The target was bacteriohemerythrin, a bacterial protein that carries oxygen at a two-iron centre. The site lay mostly along its helices, where many acidic side chains sat near a smaller group of basic ones.

Target sequence: MALIAWRKAFEIGIEAVDHEHRELIELINQLHERLGEGATRETVAEFLGEIHAGISAHFALEERVMRELEYDEYADHKEDHETLLDDIRDIMDAFEEGSYADFEADLGAQLETWFSGHFRTKDARLHTFLHDRGM

The binder was an antibody Fv, starting from: VH: EVKLVESGGGLVKLGGSLKLSCAASGFTFNLYYMSWVRQTPEKRLELVAAISMYSRRIYYPDTVKGLFTISRDNAKNTLYLQMSRLKSEDTALYYCTRFPQNSSSDFGLLYWGQGTSVTVSS VL: DIVLTQSTSSLSASLGDRVTITCRASQDVYNELSWYQQRPDGTVKLLIYYASNLASGVPSRFSGSGSGTDYSLTITNLEQEDIATYFCQQYKSRDRVTFGGGTKLEIK

Predicted starting complex, target first:
């Protein structure tokens, strides 16, 4: 089962951007698929760490581009990135404490909510900024 | 049906303390940021605290920072606000709110409880 | 913090009228702006989100418009139940929402 099902709400109507977003979600789902049957506490913790690291790496690259271009909404965009990373770490902490109900459903719902909001607002602004500069 | 029920308000003396509670039902509580919004006697609305799903992110405006503490118990679907060293300007109707969060039609939704009244007197 | 200004604090109108309530933001909020109705009994209801989207169960006589720093709520065919105070709210900064000062609507 996919951790995140692609939803119409993720679409912003710019084909190249929507394609990039599908690729990120597909990567997340591939990481989840590796968890497979017989998940242990250790393999779930490793999976959560890999999710966090993969998303963090994507954000770091995007943030570097924003800094190099002196993007005027950089601070707001970075704060939104940090919010997701903090939310994932909250889920990781709750899992380690044994105080989780259904970490996969919680993580999936978080990612779907965050990506829809982020794609439609922050990423759309960045792409408009880049387009206005011929990039 | 989303339902937020505040309790714990009342009359309290200057410098006193009070703890507000909000019982939540009708949604998966731990998937949402929660917040407290107060309405002053002048009818102005202001956010006084917000808390993330698992409490990693907490926000207070400068007016209450160090004086109010927001917390949540996800096992009990309950949000709290601990208020300390209360001042007359803390007199207000305190609403429990579900933070605007969603990827679609719920984007920007802020569900509100009925409010609990806090009066700070000398 | 992003300051929202509703320049009109009180508005009187007749049943059946069209009224427009404005909200100006201190910076671009990228349409991340909602409108709420607070009834005299204190209950608060979401009317509009993302500047122009009608919330579920809200009559179509309510509409929102605007972009950038300037936003409006329009109520047509004013009804007695529309007596309320109307607030704008921005959520560009997810955990640091702010509100306009409110516009009280009264029916003559």
């Amino acid at each position: 089962m996919a951790l995140i099902a692609w939803r119409k709400a993720f679409e912003i109507g710019i084909e190249a951007v929507d394609h990039e977003h599908r690729e990120l979600i597909e990567l997340i789902n591939q990481l989840h698929e590796r968890l497979g049957e017989g998940a242990t506490r250790e393999t779930v913790a490793e999976f959560l760490g890999e999710i966090h690291a993969g998303i963090s790496a994507h954000f770091a690259l995007e943030e570097r581009v924003m800094r190099e271009l002196e993007y005027d909404e950089y601070a707001d965009h970075k704060e939104d990135h940090e919010t997701l990373l903090d939310d994932i770490r909250d889920i990781m902490d709750a899992f380690e404490e044994g105080s989780y109900a259904d970490f996969e459903a919680d993580l999936g719902a978080q990612l779907e909510t965050w990506f829809s909001g982020h794609f439609r607002t922050k990423d759309a602004r960045l792409h408009t900024f880049l387009h206005d500069r011929g990039m | 049906e989303v339902k937020l029920v505040e309790s714990g308000g009342g009359l309290v003396k200057l410098g006193g303390s009070l703890k507000l509670s909000c019982a939540a039902s009708g949604f998966t509580f731990n998937l949402y940021y929660m917040s407290w919004v107060r309405q002053t006697p002048e009818k102005r609305l202001e956010l006084v605290a917000a808390i993330s799903m698992y409490s990693r992110r907490i926000y207070y405006p400068d007016t209450v920072k160090g004086l109010f503490t927001i917390s949540r118990d996800n096992a009990k679907n309950t949000l709290y606000l601990q208020m300390s060293r209360l001042k007359s300007e803390d007199t207000a109707l305190y609403y429990c709110t579900r933070f605007p969060q969603n990827s679609s039609s719920d984007f920007g939704l802020l569900y509100w409880g009925q409010g609990t009244s806090v009066t700070v007197s000398s | 913090d992003i300051v929202l200004t509703q320049s009109t604090s009180s508005l009187s109108a007749s049943l059946g009228d069209r009224v427009t309530i404005t909200c100006r933001a201190s910076q671009d909020v990228y349409n991340e702006l909602s409108w709420y109705q607070q009834r005299p009994d204190g209950t608060v209801k979401l009317l509009i989100y993302y500047a122009s989207n009608l919330a579920s169960g809200v009559p179509s006589r309510f509409s929102g418009s605007g972009s950038g720093t300037d936003y409006s709520l329009t109520i047509t065919n004013l009804e007695q139940e529309d007596i309320a105070t109307y607030f704008c709210q921005q959520y560009k900064s997810r955990d640091r929402v702010t509100f306009g000062g409110g516009t009280k609507l009264e029916i003559k």

Every structure and binding effect here was predicted by computation, and none was measured. Binder residues are marked HC or LC, for heavy or light chain, and numbered sequentially along each; unmarked residues are the target's.

We begin with HC Leu31→Val/HC Tyr33→Phe, whose predicted verdict was strongly detrimental. Valine kept the backbone hydrogen bond to Gln110 but lost leucine's packing against Asp106. Phenylalanine still lay against Asp87, without the hydroxyl to hydrogen-bond to it. Either loss could have mattered, and the starting sequence remained the working design.

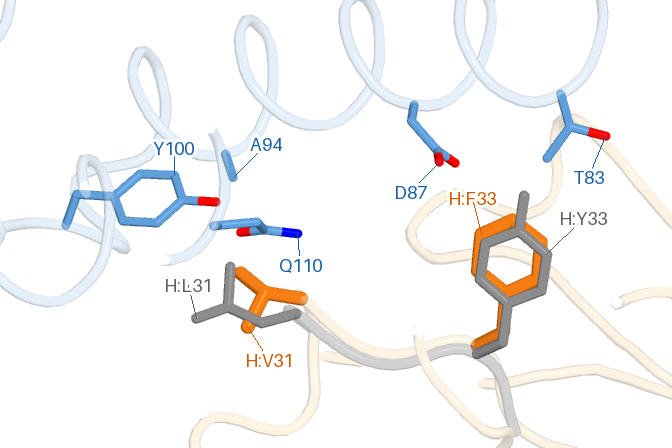
HC Leu31→Val/HC Tyr33→Phe near Asp87 and Gln110, with the old binder laid onto the new pose, old side chains gray, new ones orange and target residues blue. Each close-up shows one of several predicted models, with close polar atoms joined by dashes; the text counts only contacts that most of the models share.

The expected effect of HC Tyr54→Arg/HC Ser104→Gly on affinity was beneficial. Tyrosine had rested on Asp90 and Ala94; arginine lay along Asp90 and Asp93 and formed a salt bridge with Glu97, plausibly suiting this acidic patch. Glycine grazed Gly117 and Thr121, where serine had made no lasting contact, and HC Thr28 gained a hydrogen bond to Asp106. Both substitutions were carried forward.

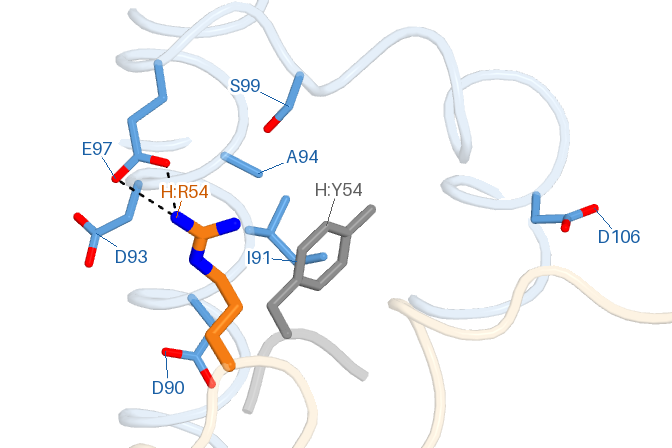
HC Tyr54→Arg beside Asp90, Asp93 and Glu97.

Against the target, HC Arg54→Lys/HC Ser103→Gly/HC Asp106→Gly made for an essentially unchanged binder in the prediction. Lysine preserved the Glu97 bridge, while the glycines gave up serine's hydrogen bond to Asp80 and aspartate's bridge to Arg120. A new bond from HC Asn30 to Ser99 may have compensated. The candidate was not adopted.

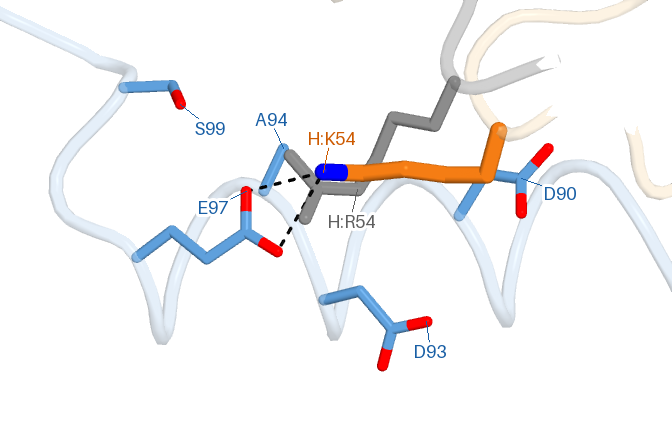
HC Arg54→Lys with Asp90, Glu97 and Ser99.

For HC Arg54→Lys/HC Ser103→Gly/HC Gly108→Thr, the computed verdict was beneficial. Again the Glu97 bridge survived and the Asp80 bond went, but here the pose shifted. HC Arg57 met Glu82, HC Tyr59 hydrogen-bonded to Thr83, and HC Gln101 bonded to the backbone of Asp106, a residue that HC Thr28 and HC Leu31 released. Threonine, like the glycine before it, had no stable contact, so any contribution was probably indirect. This became the working design.

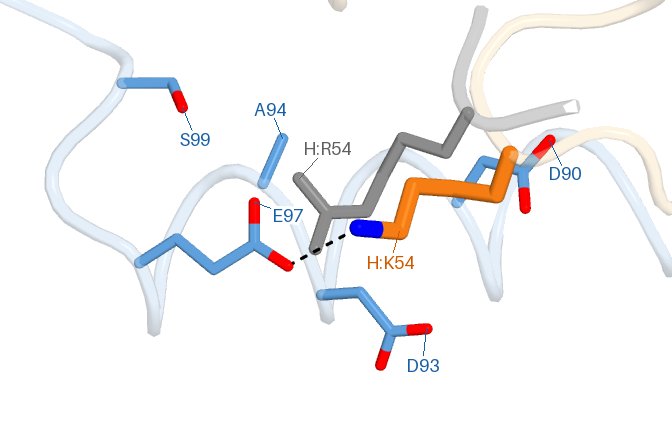
HC Arg54→Lys among Asp90, Asp93 and Glu97.

The modelled effect of HC Ser52→Asn/HC Tyr59→Phe/LC Ser93→Gly on affinity was detrimental. Asparagine turned a faint contact with Asp90 into a hydrogen bond. However, removing the hydroxyls of HC Tyr59 and LC Ser93 cost their respective bonds to Thr83 and Asp76, which may have outweighed that gain.

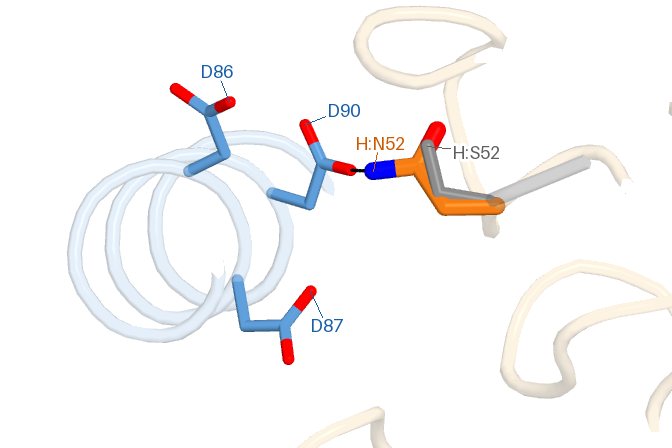
HC Ser52→Asn near Asp86, Asp87 and Asp90.

HC Phe99→His/HC Asp106→Gly made for a better predicted binder. Neither position held a steady contact before or after, since HC Asp106 no longer bridged to Arg120 in the working design. Elsewhere, HC Leu31 returned to the target's Asp106, HC Lys54 added a backbone hydrogen bond to Asp90, and HC Gln101 traded its Asp106 bond for packing against Thr113. Shedding a negative charge near an acidic target may have helped, though the contacts offered no direct explanation. Both substitutions were kept.

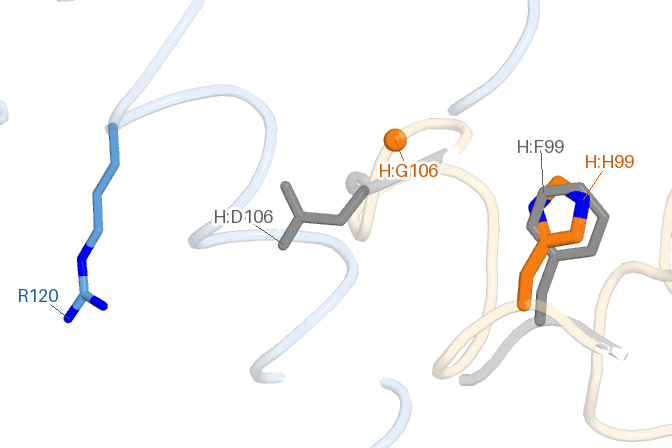
HC Phe99→His/HC Asp106→Gly with the target's Arg120.

On HC Lys54→Gln/HC Asn102→Gly/HC Thr108→Asp, the predicted verdict was strongly detrimental. Neutral glutamine stayed against Asp90 but lost the backbone bond there and the Glu97 bridge. Glycine erased asparagine's hydrogen bonds to Gln110 and its packing against Thr113 and Trp114, while the new aspartate found no partner. A fresh bond from HC Gln101 to Gln110 apparently could not make up the difference.

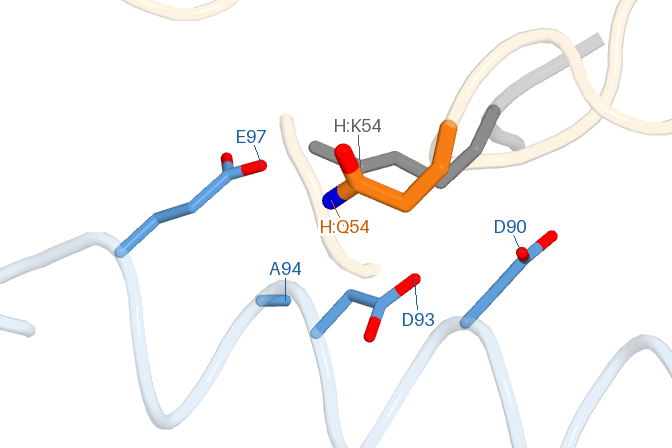
HC Lys54→Gln beside Asp90 and Glu97.

For affinity, HC Leu31→Arg/HC Gly104→Val was expected to be severely detrimental. Leucine had nestled against Tyr100 and Asp106, with a backbone bond to Gln110; arginine instead bridged to Asp106 and reached Asp102 and Phe103. Valine pressed on Thr83 and Trp114, while HC Arg57 lost its Thr83 bond and HC Asn102 left Trp114. The new contacts seem to have come at their neighbours' expense.

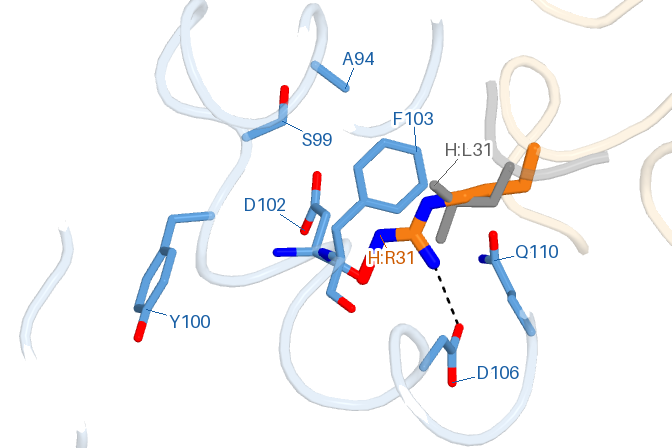
HC Leu31→Arg with Tyr100, Asp102, Phe103 and Asp106.

Against the target, HC Leu31→Tyr/HC Tyr59→Phe/LC Ser93→Pro made for a far worse modelled binder. The new tyrosine only brushed Asp106, replacing little of what leucine had done. Phenylalanine could not keep the hydrogen bonds that HC Tyr59 now made to Glu79 and Thr83, and proline dropped serine's bond to Asp76. With losses at every position, no single substitution could take the blame.

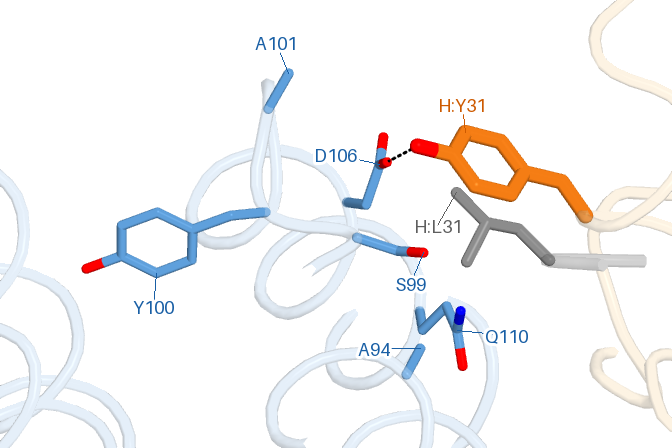
HC Leu31→Tyr near Tyr100, Asp106 and Gln110.

The computed verdict on HC Gln101→Tyr/HC Gly104→Glu was detrimental. Tyrosine retained glutamine's contact with Thr113 but not with Gln110. Glycine had skimmed a surface including Leu84, Trp114 and His118, whereas glutamate lay loosely by Gly117, Arg120 and Thr121. Between the two, HC Asn102 lost its hydrogen bonds to Gln110, suggesting a disturbed loop.

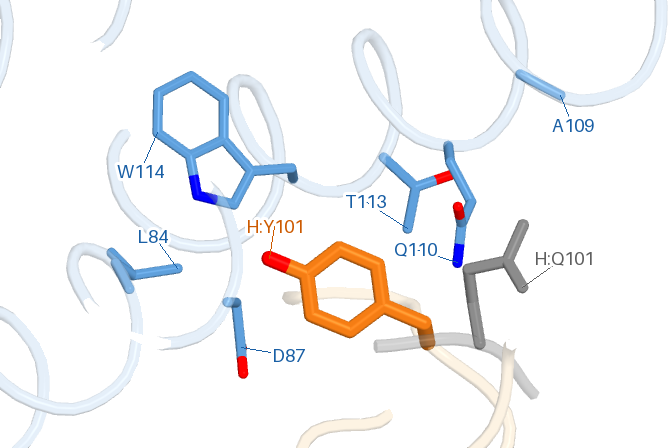
HC Gln101→Tyr with Gln110, Thr113 and Trp114.

The predicted effect of HC Tyr33→Ser/HC Arg56→Asn/LC Arg94→Gln on affinity was strongly detrimental. The tyrosine had hydrogen-bonded to Asp87, HC Arg56 had bridged to Asp90 and Asp93, and LC Arg94 to Glu79 and Asp80. This candidate could not be placed reliably, so its contacts were unknown. Stripping positive charge from opposite an acidic surface was a plausible cause.

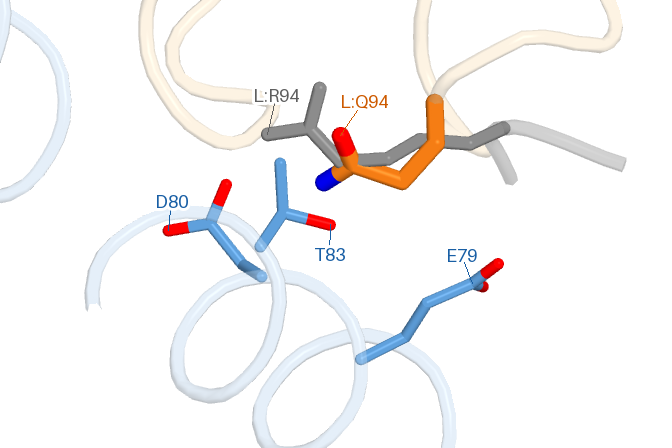
LC Arg94→Gln with Glu79, Asp80 and Thr83.

HC Leu31→Pro/LC Glu32→Asp made for a much worse binder in the prediction. The shorter aspartate kept the bridges to Lys122 and Arg125. Proline, which constrains the backbone, exchanged leucine's contacts for one with Phe103, and HC Met53 moved from Asp87 to Phe103 too. That cast suspicion on proline, although it was not tested alone.

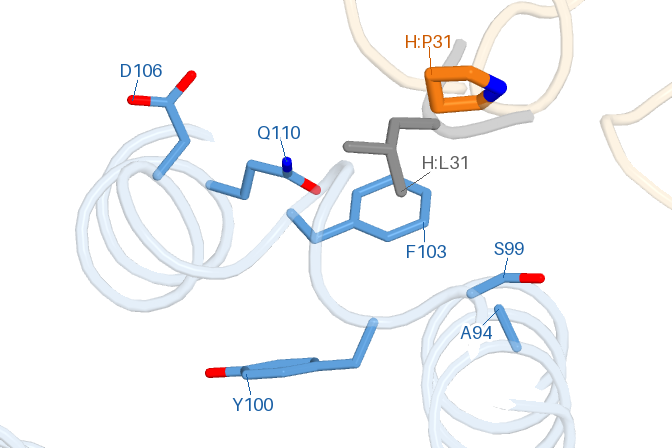
HC Leu31→Pro near Tyr100, Phe103 and Gln110.

For HC Leu31→Tyr/HC Tyr59→Glu/LC Glu32→Ala, the modelled verdict was severely detrimental. Tyrosine covered Tyr100, Phe103 and Asp106 but lacked the backbone bond to Gln110. Glutamate replaced the hydrogen bonds of HC Tyr59 with a negative charge near Glu79, probably a repulsive pairing. Alanine forfeited the bridges to Lys122 and Arg125.

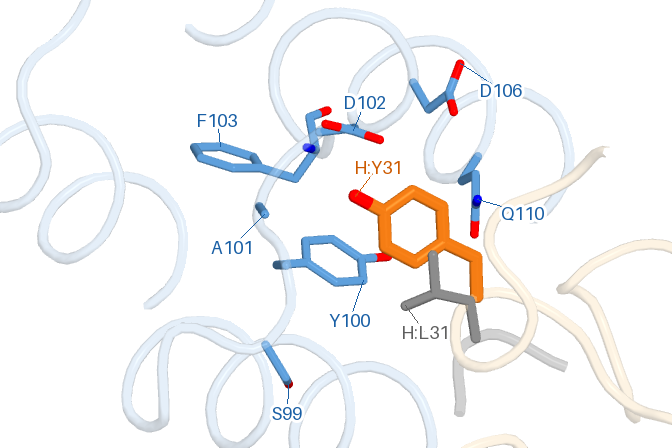
HC Leu31→Tyr among Tyr100, Phe103 and Asp106.

The expected effect of HC Gln101→Pro/HC Gly104→Glu/LC Ser93→Asn on affinity was detrimental. Asparagine maintained the Asp76 bond and glutamate gained a bridge to Arg120, while proline kept Thr113 but left Gln110. HC Asn102 again lost its Gln110 bonds, and HC Gly103 lost its backbone bond to Asp87. The new bridge apparently did not repay the disruption.

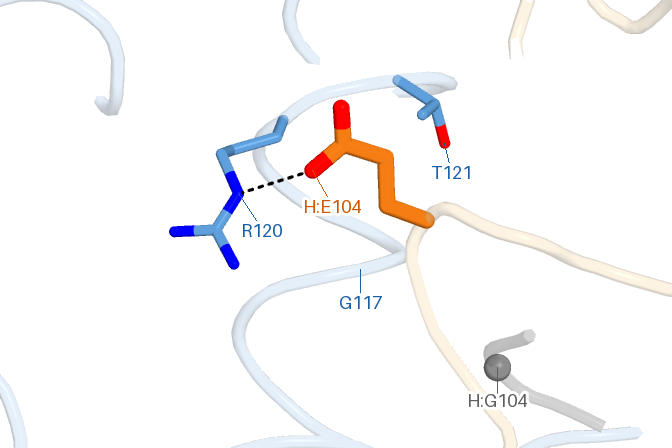
HC Gly104→Glu near Gly117, Arg120 and Thr121, with the old binder laid onto the new pose.

Against the target, HC Leu31→Phe/HC Gly104→Tyr made for a worse predicted binder. Phenylalanine leaned on Tyr100 and Phe103, giving up Asp106 and Gln110, and tyrosine settled against Gly117. HC Asn30 lost its Ser99 bond and HC Asn102 its bond to the Gln110 backbone, so the added bulk may have displaced polar contacts.

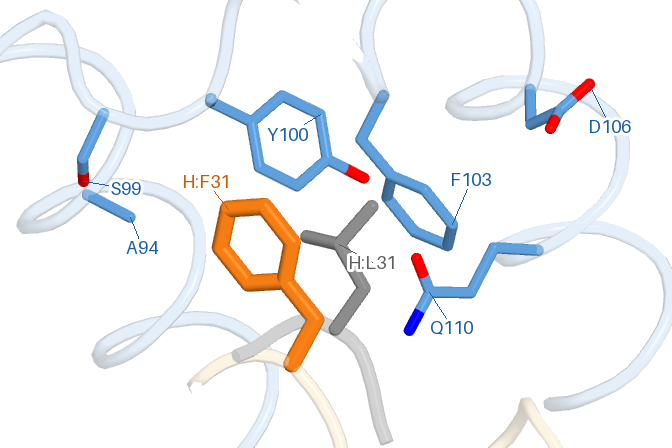
HC Leu31→Phe with Ser99, Tyr100 and Phe103.

The best design overall therefore carried HC Tyr54→Lys/HC Phe99→His/HC Ser103→Gly/HC Ser104→Gly/HC Asp106→Gly/HC Gly108→Thr. It was predicted to bind far better than the start, with a confidently modelled interface.

Its sequence: VH: EVKLVESGGGLVKLGGSLKLSCAASGFTFNLYYMSWVRQTPEKRLELVAAISMKSRRIYYPDTVKGLFTISRDNAKNTLYLQMSRLKSEDTALYYCTRHPQNGGSGFTLLYWGQGTSVTVSS VL: DIVLTQSTSSLSASLGDRVTITCRASQDVYNELSWYQQRPDGTVKLLIYYASNLASGVPSRFSGSGSGTDYSLTITNLEQEDIATYFCQQYKSRDRVTFGGGTKLEIK

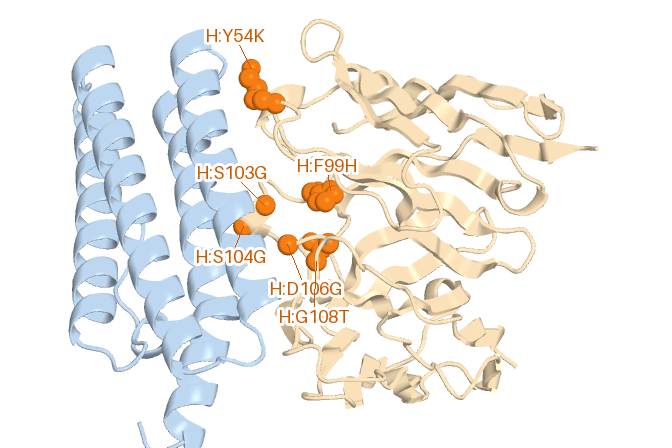
The whole final complex, with the target pale blue, the binder pale orange and the side chains that differ from the start as orange spheres.

So what did this target want? The predictions favored positive side chains opposite its acidic residues: HC Lys54 at Glu97, where arginine also served, HC Arg56 at Asp90 and Asp93, HC Arg57 at Glu79 and Asp86, LC Lys92 at Glu73 and Asp76, and LC Arg94 at Glu79 and Asp80. The basic Lys122 and Arg125 were matched by an acid, LC Glu32. Around these sat the hydrogen-bonding side chains of HC Tyr33, HC Tyr59, HC Asn102 and LC Ser93.

For shape, the predictions favored leucine at HC 31 and a glycine-rich third heavy-chain binding loop, where every replacement of HC Gly104 came with lost contacts at HC Asn102. They argued against adding bulk there, removing bonded hydroxyls, neutralizing salt bridges or setting acid against acid. Because substitutions always came in groups, each of these preferences remained an inference.